The starting design was a nanobody of 119 residues, modelled against a CoA-binding domain-containing protein from Bacillota. Residues are numbered sequentially along each chain, not by an antibody scheme.

Target sequence: MDNVEKNKLEMLAKKTWAVVGVTPVPEKFGYKIFNKLKSHNYEVYGVNPKYDEVEGERLYKSLKELPLIPECVNMVVNPKVTLSMLDEIHSLGIKYVWFQPGTFDEAVIDKAEEYGFNYVYYDCVLVALDSKES

Starting nanobody: QVQLVESGGGVVQPGRSLRLSCAASGFTLDDYDMGWYRQAPGKQRELVAYIFSGGSLTRYADSVKGRFTISRDNSKNTMYLQMNSLKPEDTAVYYCARTGSYEDGRIYWGQGTQVTVSS

Structure prediction before any mutation:
Amino acid sequence: MDNVEKNKLEMLAKKTWAVVGVTPVPEKFGYKIFNKLKSHNYEVYGVNPKYDEVEGERLYKSLKELPLIPECVNMVVNPKVTLSMLDEIHSLGIKYVWFQPGTFDEAVIDKAEEYGFNYVYYDCVLVALDSKES
Amino acid sequence: QVQLVESGGGVVQPGRSLRLSCAASGFTLDDYDMGWYRQAPGKQRELVAYIFSGGSLTRYADSVKGRFTISRDNSKNTMYLQMNSLKPEDTAVYYCARTGSYEDGRIYWGQGTQVTVSS
Repeated sequence: MDNVEKNKLEMLAKKTWAVVGVTPVPEKFGYKIFNKLKSHNYEVYGVNPKYDEVEGERLYKSLKELPLIPECVNMVVNPKVTLSMLDEIHSLGIKYVWFQPGTFDEAVIDKAEEYGFNYVYYDCVLVALDSKES
Repeated sequence: QVQLVESGGGVVQPGRSLRLSCAASGFTLDDYDMGWYRQAPGKQRELVAYIFSGGSLTRYADSVKGRFTISRDNSKNTMYLQMNSLKPEDTAVYYCARTGSYEDGRIYWGQGTQVTVSS
């Protein structure tokens, strides 16, 4: 758990983000996180192969299809999907990964350690952004 | 209704021990990842210890490794934090927390219990 709070602060100071698991459903965290990050002036891209857009904003089918390599990735998918995506995140050279509550298990964390990600797993980015405003 | 109630906080001298309890209701504690967090005056809430669902895998903040132990007793639906060798810098309000699903994303918090370490 060494650098988790440091990773949080570093990620919130970055500019470019991808949110994996964005949906058009306002009650779901993928939707809320996508819009919350945009409202805090981050450059935010949404990834979900199921949807073409959310409220007029284009969604991408994968991280490699984004118009740039994001500095940070926020994961809002189940642990099996999260695990399956870690190889792509690593191969793209992305170092900062935020695992939302419920998106990881022991296998995910072990792989994140193996790849040397700077990750957060104990906090929700919505709560962190609300605290930053003060 | 998810509820978390912390207890066991107090005022102690440096080097002493305290055991915090988090009584859970409205859910089966072992089915969820759980954590202890703390917040000192003027600081952000930080993770202290984390325990994964269904098992005994645990993780700790560097500042408490070797001194604090998170555990659970499923028969009592209760999580504990054993705090040994307490230092003044451990002074904070301690909160227990339960994670939500990836769709819900919410962290459920207890009310907090004050731990004060001073001579």

The nanobody used both framework and loops. Its framework residues Tyr37 and Leu47 lay against target Tyr122, and its Arg59 formed a salt bridge with target Glu113. In CDR2, Tyr50, Phe52 and Leu57 met target Phe104, Asp105 and Glu106, respectively. In CDR3, Tyr102 rested on target Val77, Asn78 and Gly102, Glu103 paired with target Lys28, and Ile107 covered target Pro101. All structures, and every verdict on whether binding rose, fell or held, came from computation rather than measurement.

The first trial made the substitution Y50I in CDR2, where the tyrosine had rested against target Phe104. The variant ranked lower than the starting design. It could not be placed reliably on the target, suggesting that a short, branched side chain could not replace the broad aromatic ring.

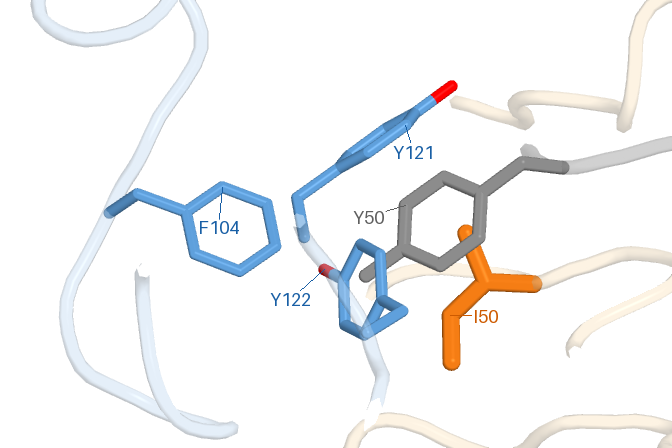
Y50I is shown near target Phe104, Tyr121 and Tyr122, with the old side chain gray, the new one orange and target residues blue. Here and below, any dashes link polar atoms that lie close in one sampled model; the description keeps to bonds found in a majority of the models.

G105F added a ring to a CDR3 glycine that only grazed target Phe29, Pro101 and Cys124. Predicted binding was reduced. No dependable pose emerged, perhaps because there was too little room for phenylalanine.

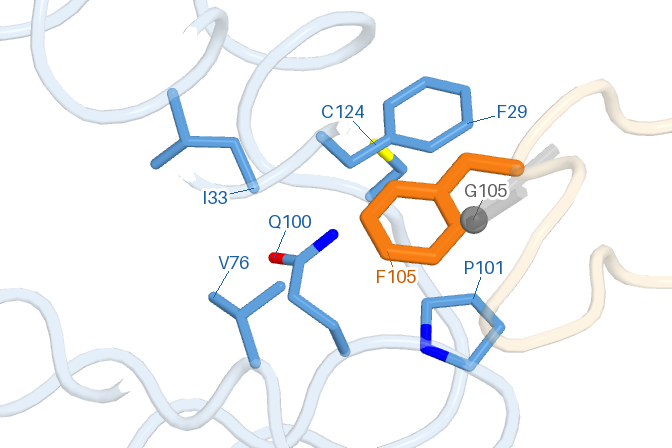
G105F is shown among target Phe29, Ile33, Val76, Gln100, Pro101 and Cys124.

The third trial paired Y50L, at the contact with target Phe104, with G100V, at a CDR3 glycine lightly touching target Pro101 and Gly102. This was a poorer predicted binder, and the starting design remained the running best. Its placement was uncertain, and the lost ring, the added bulk or both could have been responsible.

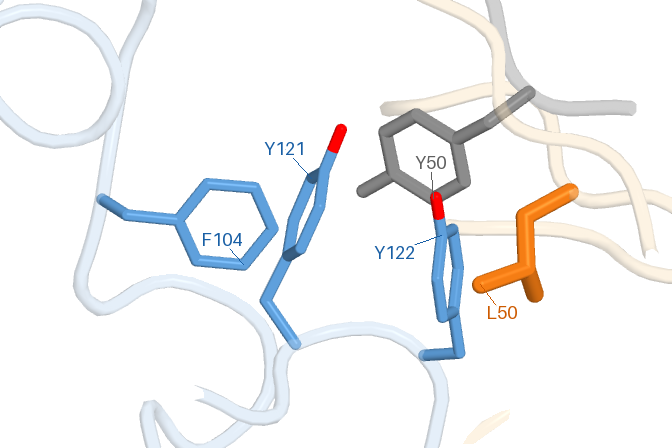
Y50L is shown beside target Phe104, Tyr121 and Tyr122.

D104Y replaced a CDR3 aspartate that made only marginal contact with target Phe29. Predicted binding was improved, and the variant became the running best. The new tyrosine lay against target Val76, Val77, Asn78, Gly102 and Thr103 and hydrogen-bonded to the Asn78 backbone, while its own backbone bonded to target Gln100 and Pro101. Binder Tyr102 gave up its contacts with this patch, and binder Arg59 gained contacts with target Tyr119 and Tyr121. A ring tipped with a hydroxyl suits such a partly nonpolar, partly polar surface, and it probably fitted better from position 104 than from 102.

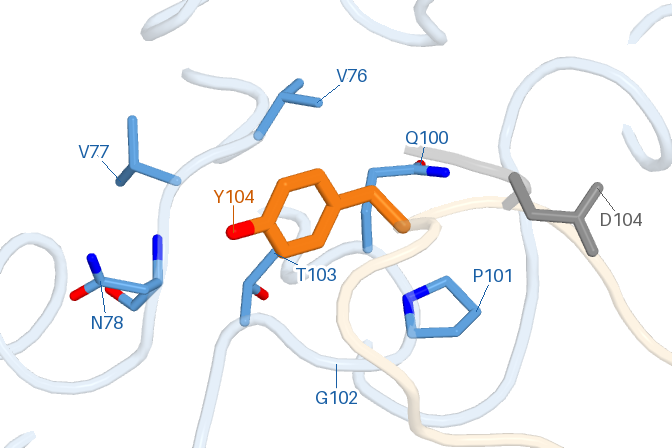
D104Y is shown with target Val76 to Asn78 and Gln100 to Thr103, the old binder laid onto the new pose.

The next trial combined D33N in CDR1 with S56R in CDR2. The aspartate had only brushed target Phe104, and the serine had no consistent partner. The variant ranked far higher, and both substitutions were carried forward. Binder Asn33 pressed against target Phe104 and hydrogen-bonded to its backbone, while binder Arg56 formed salt bridges with target Glu106 and Asp110. The backbones of binder Arg56 and Leu57 also bonded to Glu106, and binder Phe52 reached target Tyr121. Removing a negative charge and adding a positive one plausibly suited this acidic region, although the two contributions could not be separated.

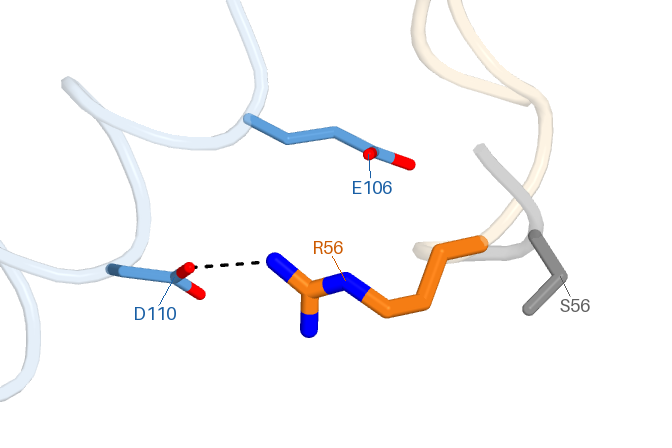
S56R is shown with target Glu106 and Asp110, the old binder laid onto the new pose.

E103D shortened a CDR3 glutamate that by then only skimmed target Phe29. The result was a better predicted binder and became the running best. The aspartate settled against Phe29, and the backbone of binder Asp62 gained a hydrogen bond to target Asp2. Since the charge was the same, the benefit probably came from fit.

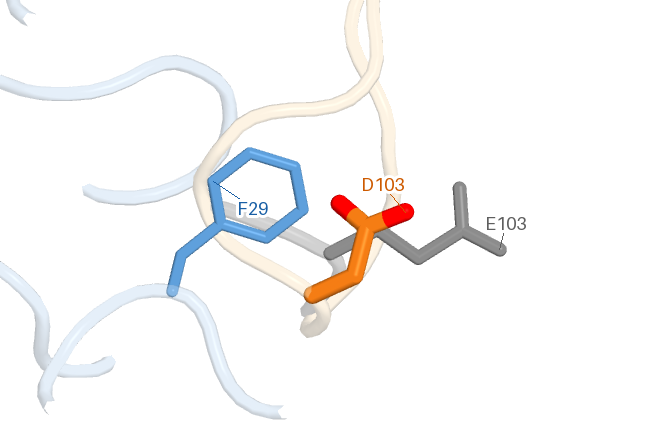
E103D is shown next to target Phe29.

Y104M exchanged the binder tyrosine that occupied the patch around target Val77 and Asn78. Predicted binding was sharply reduced. Methionine lay against target Lys28 instead, binder Tyr102 returned to the patch, and binder Asp103 lost its packing with target Phe29. A flexible, nonpolar chain apparently could not reproduce the ring's packing and hydrogen bonding.

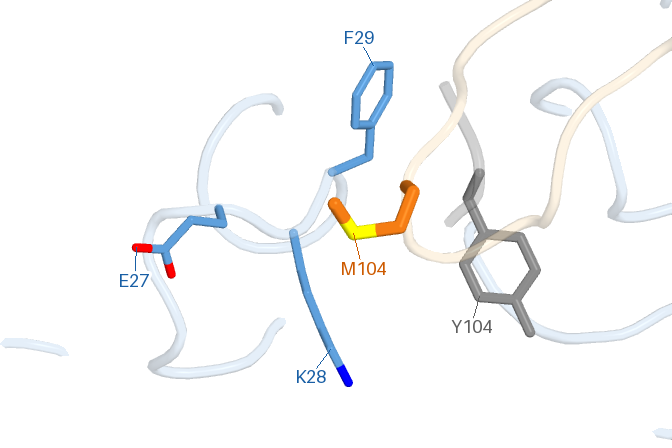
Y104M is shown with target Glu27, Lys28 and Phe29, the old binder laid onto the new pose.

G55H and I107M were tried together, the first at a CDR2 glycine at the edge of target Glu106 and the second at the CDR3 isoleucine on target Pro101. The variant ranked far lower. Histidine made little contact, while methionine kept Pro101 and reached target Asp123. Binder Asn33 lost its hold on target Phe104, and binder Phe52 traded target Tyr121 for Asp105. Either substitution might have caused this rearrangement.

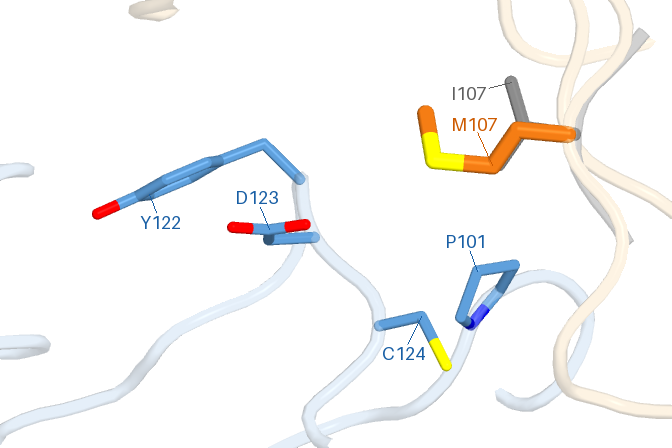
I107M is shown with target Pro101, Tyr122, Asp123 and Cys124.

L57N put a polar amide in place of the CDR2 leucine that lay across target Glu106 and Ile109. This gave a much poorer predicted binder. Asparagine hydrogen-bonded to Glu106 but lost Ile109, and the backbone bonds from binder positions 56 and 57 disappeared. The leucine's nonpolar contact probably helped seat the loop against the target helix.

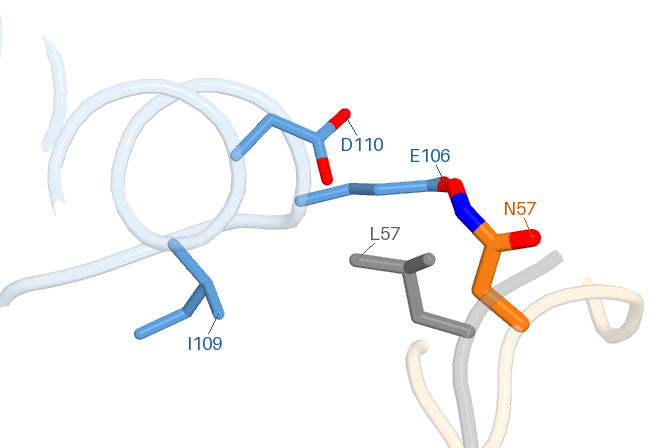
L57N is shown beside target Glu106, Ile109 and Asp110.

G54Y enlarged another CDR2 glycine in slight contact with target Glu106. Predicted binding was greatly reduced. The tyrosine found no stable partner, while binder Asn33, Phe52 and Arg56 each lost an interaction. Glycine allows backbone angles that other residues resist, and the loop may have needed that freedom.

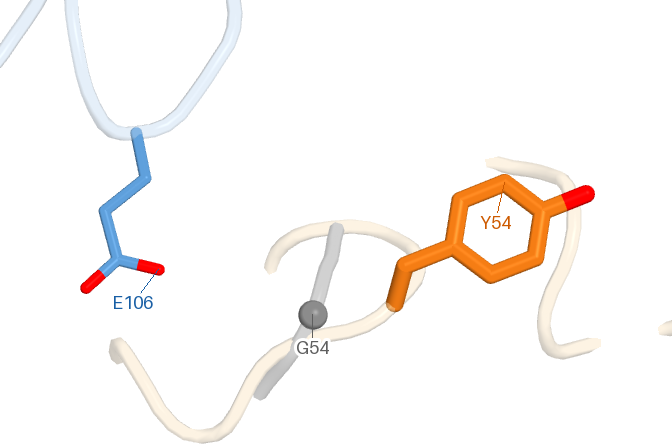
G54Y is shown near target Glu106.

Y104D restored the original aspartate in place of the binder ring spanning target Val77, Asn78 and their neighbours. The variant ranked far below the running best. Aspartate again only grazed target Phe29, and binder Tyr102 moved back onto the patch, while binder Tyr37, Asp62 and Asp103 lost contacts. This supported the inference that Tyr102 was an inadequate stand-in for Tyr104.

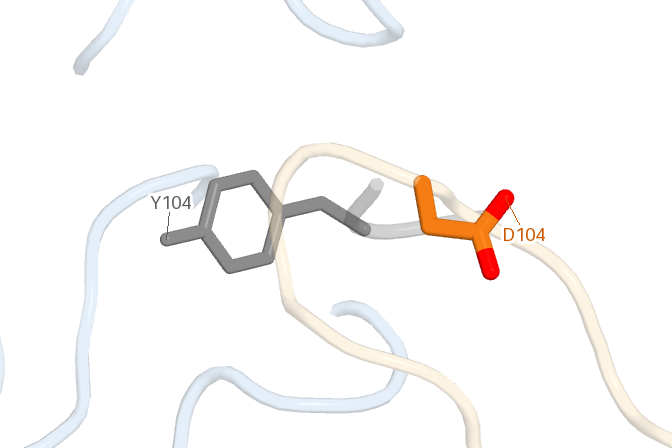
Y104D is shown with the old binder laid onto the new pose and no target residue close enough to draw.

N33M replaced the CDR1 asparagine that both touched target Phe104 and bonded to its backbone. It produced a far poorer predicted binder. Methionine kept the packing without the hydrogen bond, while binder Tyr50 left Phe104 and binder Leu47 left target Tyr121. With aspartate also making little contact here, the site appeared to favor a compact, neutral hydrogen-bond donor.

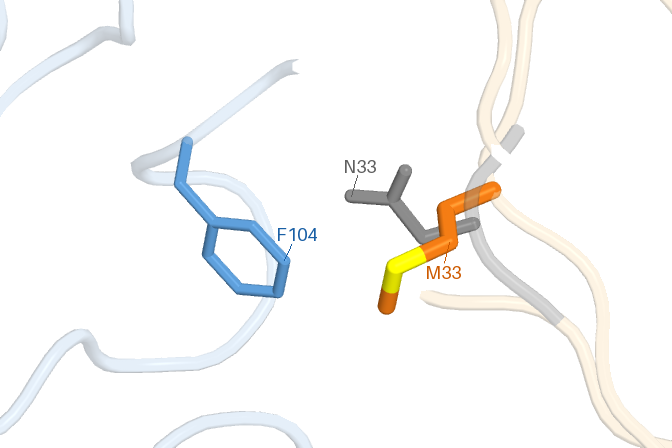
N33M is shown against target Phe104.

G105P stiffened CDR3 at the glycine lying loosely beside target Phe29, Gln100, Pro101 and Cys124. Predicted binding was strongly reduced. Proline did pack against Phe29 and Pro101, but binder Tyr37, Asp62 and Asp103 lost contacts, and binder Tyr102 returned to the patch around target Val77. The constrained backbone probably reshaped the loop at a cost exceeding the local gain.

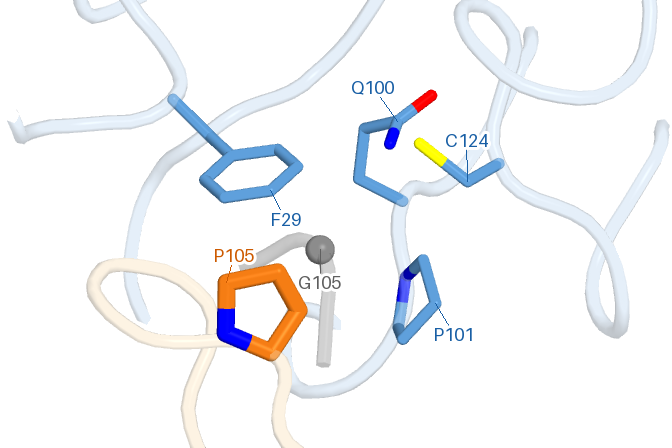
G105P is shown among target Phe29, Gln100, Pro101 and Cys124.

Y50K introduced a charge where the binder tyrosine now contacted both target Phe104 and Tyr121. The variant ranked far lower. With no trustworthy pose, its contacts could not be assigned, but lysine, like isoleucine and leucine, lacks the flat ring that seemed to suit these aromatic neighbours.

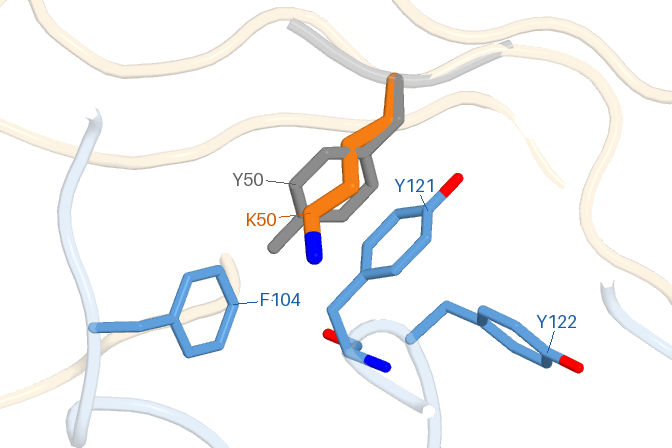
Y50K is shown with target Phe104, Tyr121 and Tyr122, the variant laid onto the earlier design's pose.

Y50I was then combined with G105W, removing the ring beside target Phe104 and Tyr121 and enlarging the glycine near target Phe29 and Pro101. The pair made a much poorer predicted binder. Its position on the target was unresolved. The result agreed with earlier trials at both sites, without showing which substitution mattered more.

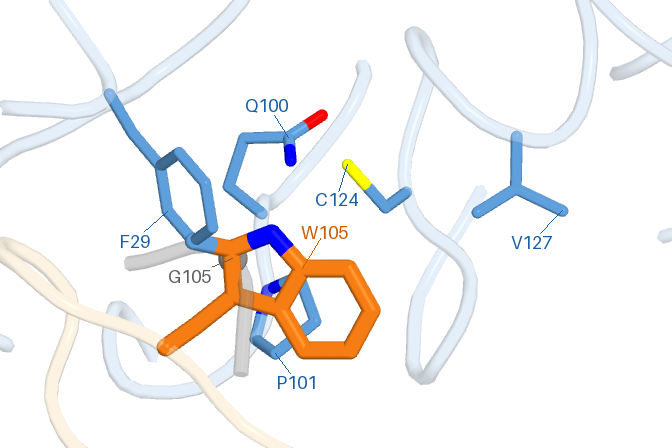
G105W is shown among target Phe29, Gln100, Pro101, Cys124 and Val127.

The best design overall came from the sixth trial and carried D33N, S56R, E103D and D104Y. It ranked far higher than the starting design, and its interface was predicted with confidence.

Final nanobody: QVQLVESGGGVVQPGRSLRLSCAASGFTLDDYNMGWYRQAPGKQRELVAYIFSGGRLTRYADSVKGRFTISRDNSKNTMYLQMNSLKPEDTAVYYCARTGSYDYGRIYWGQGTQVTVSS

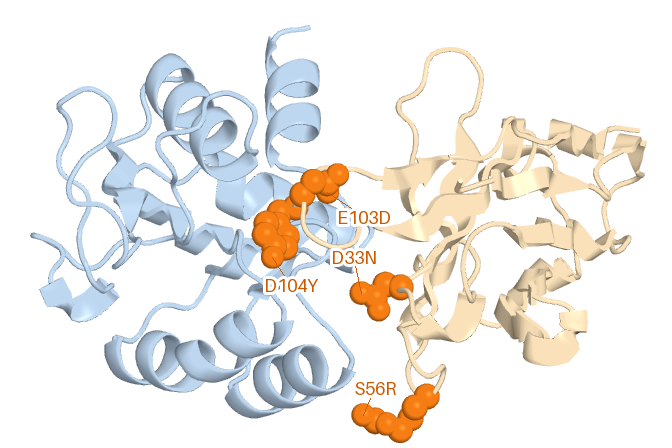
The whole final complex is shown with the target pale blue, the binder pale orange and the side chains that differ from the start as orange spheres.

Against this target, the predictions favored a binder with tyrosine at position 104, to pack and hydrogen-bond around target Val77 and Asn78, and another at 50, against target Phe104 and Tyr121. They favored asparagine at binder position 33 for the target Phe104 backbone, together with arginine at 56 for target Glu106 and Asp110. A nonpolar leucine at binder position 57 suited target Ile109, and a short aspartate at 103 suited target Phe29. Binder Tyr37, Leu47, Phe52 and Arg59 also carried the interface but were never varied. The predictions argued against replacing either tyrosine at 50 or 104, making position 57 polar, placing methionine at 33, or substituting binder Gly54 or Gly105. A new local contact was generally not worth having when established contacts elsewhere were lost with it.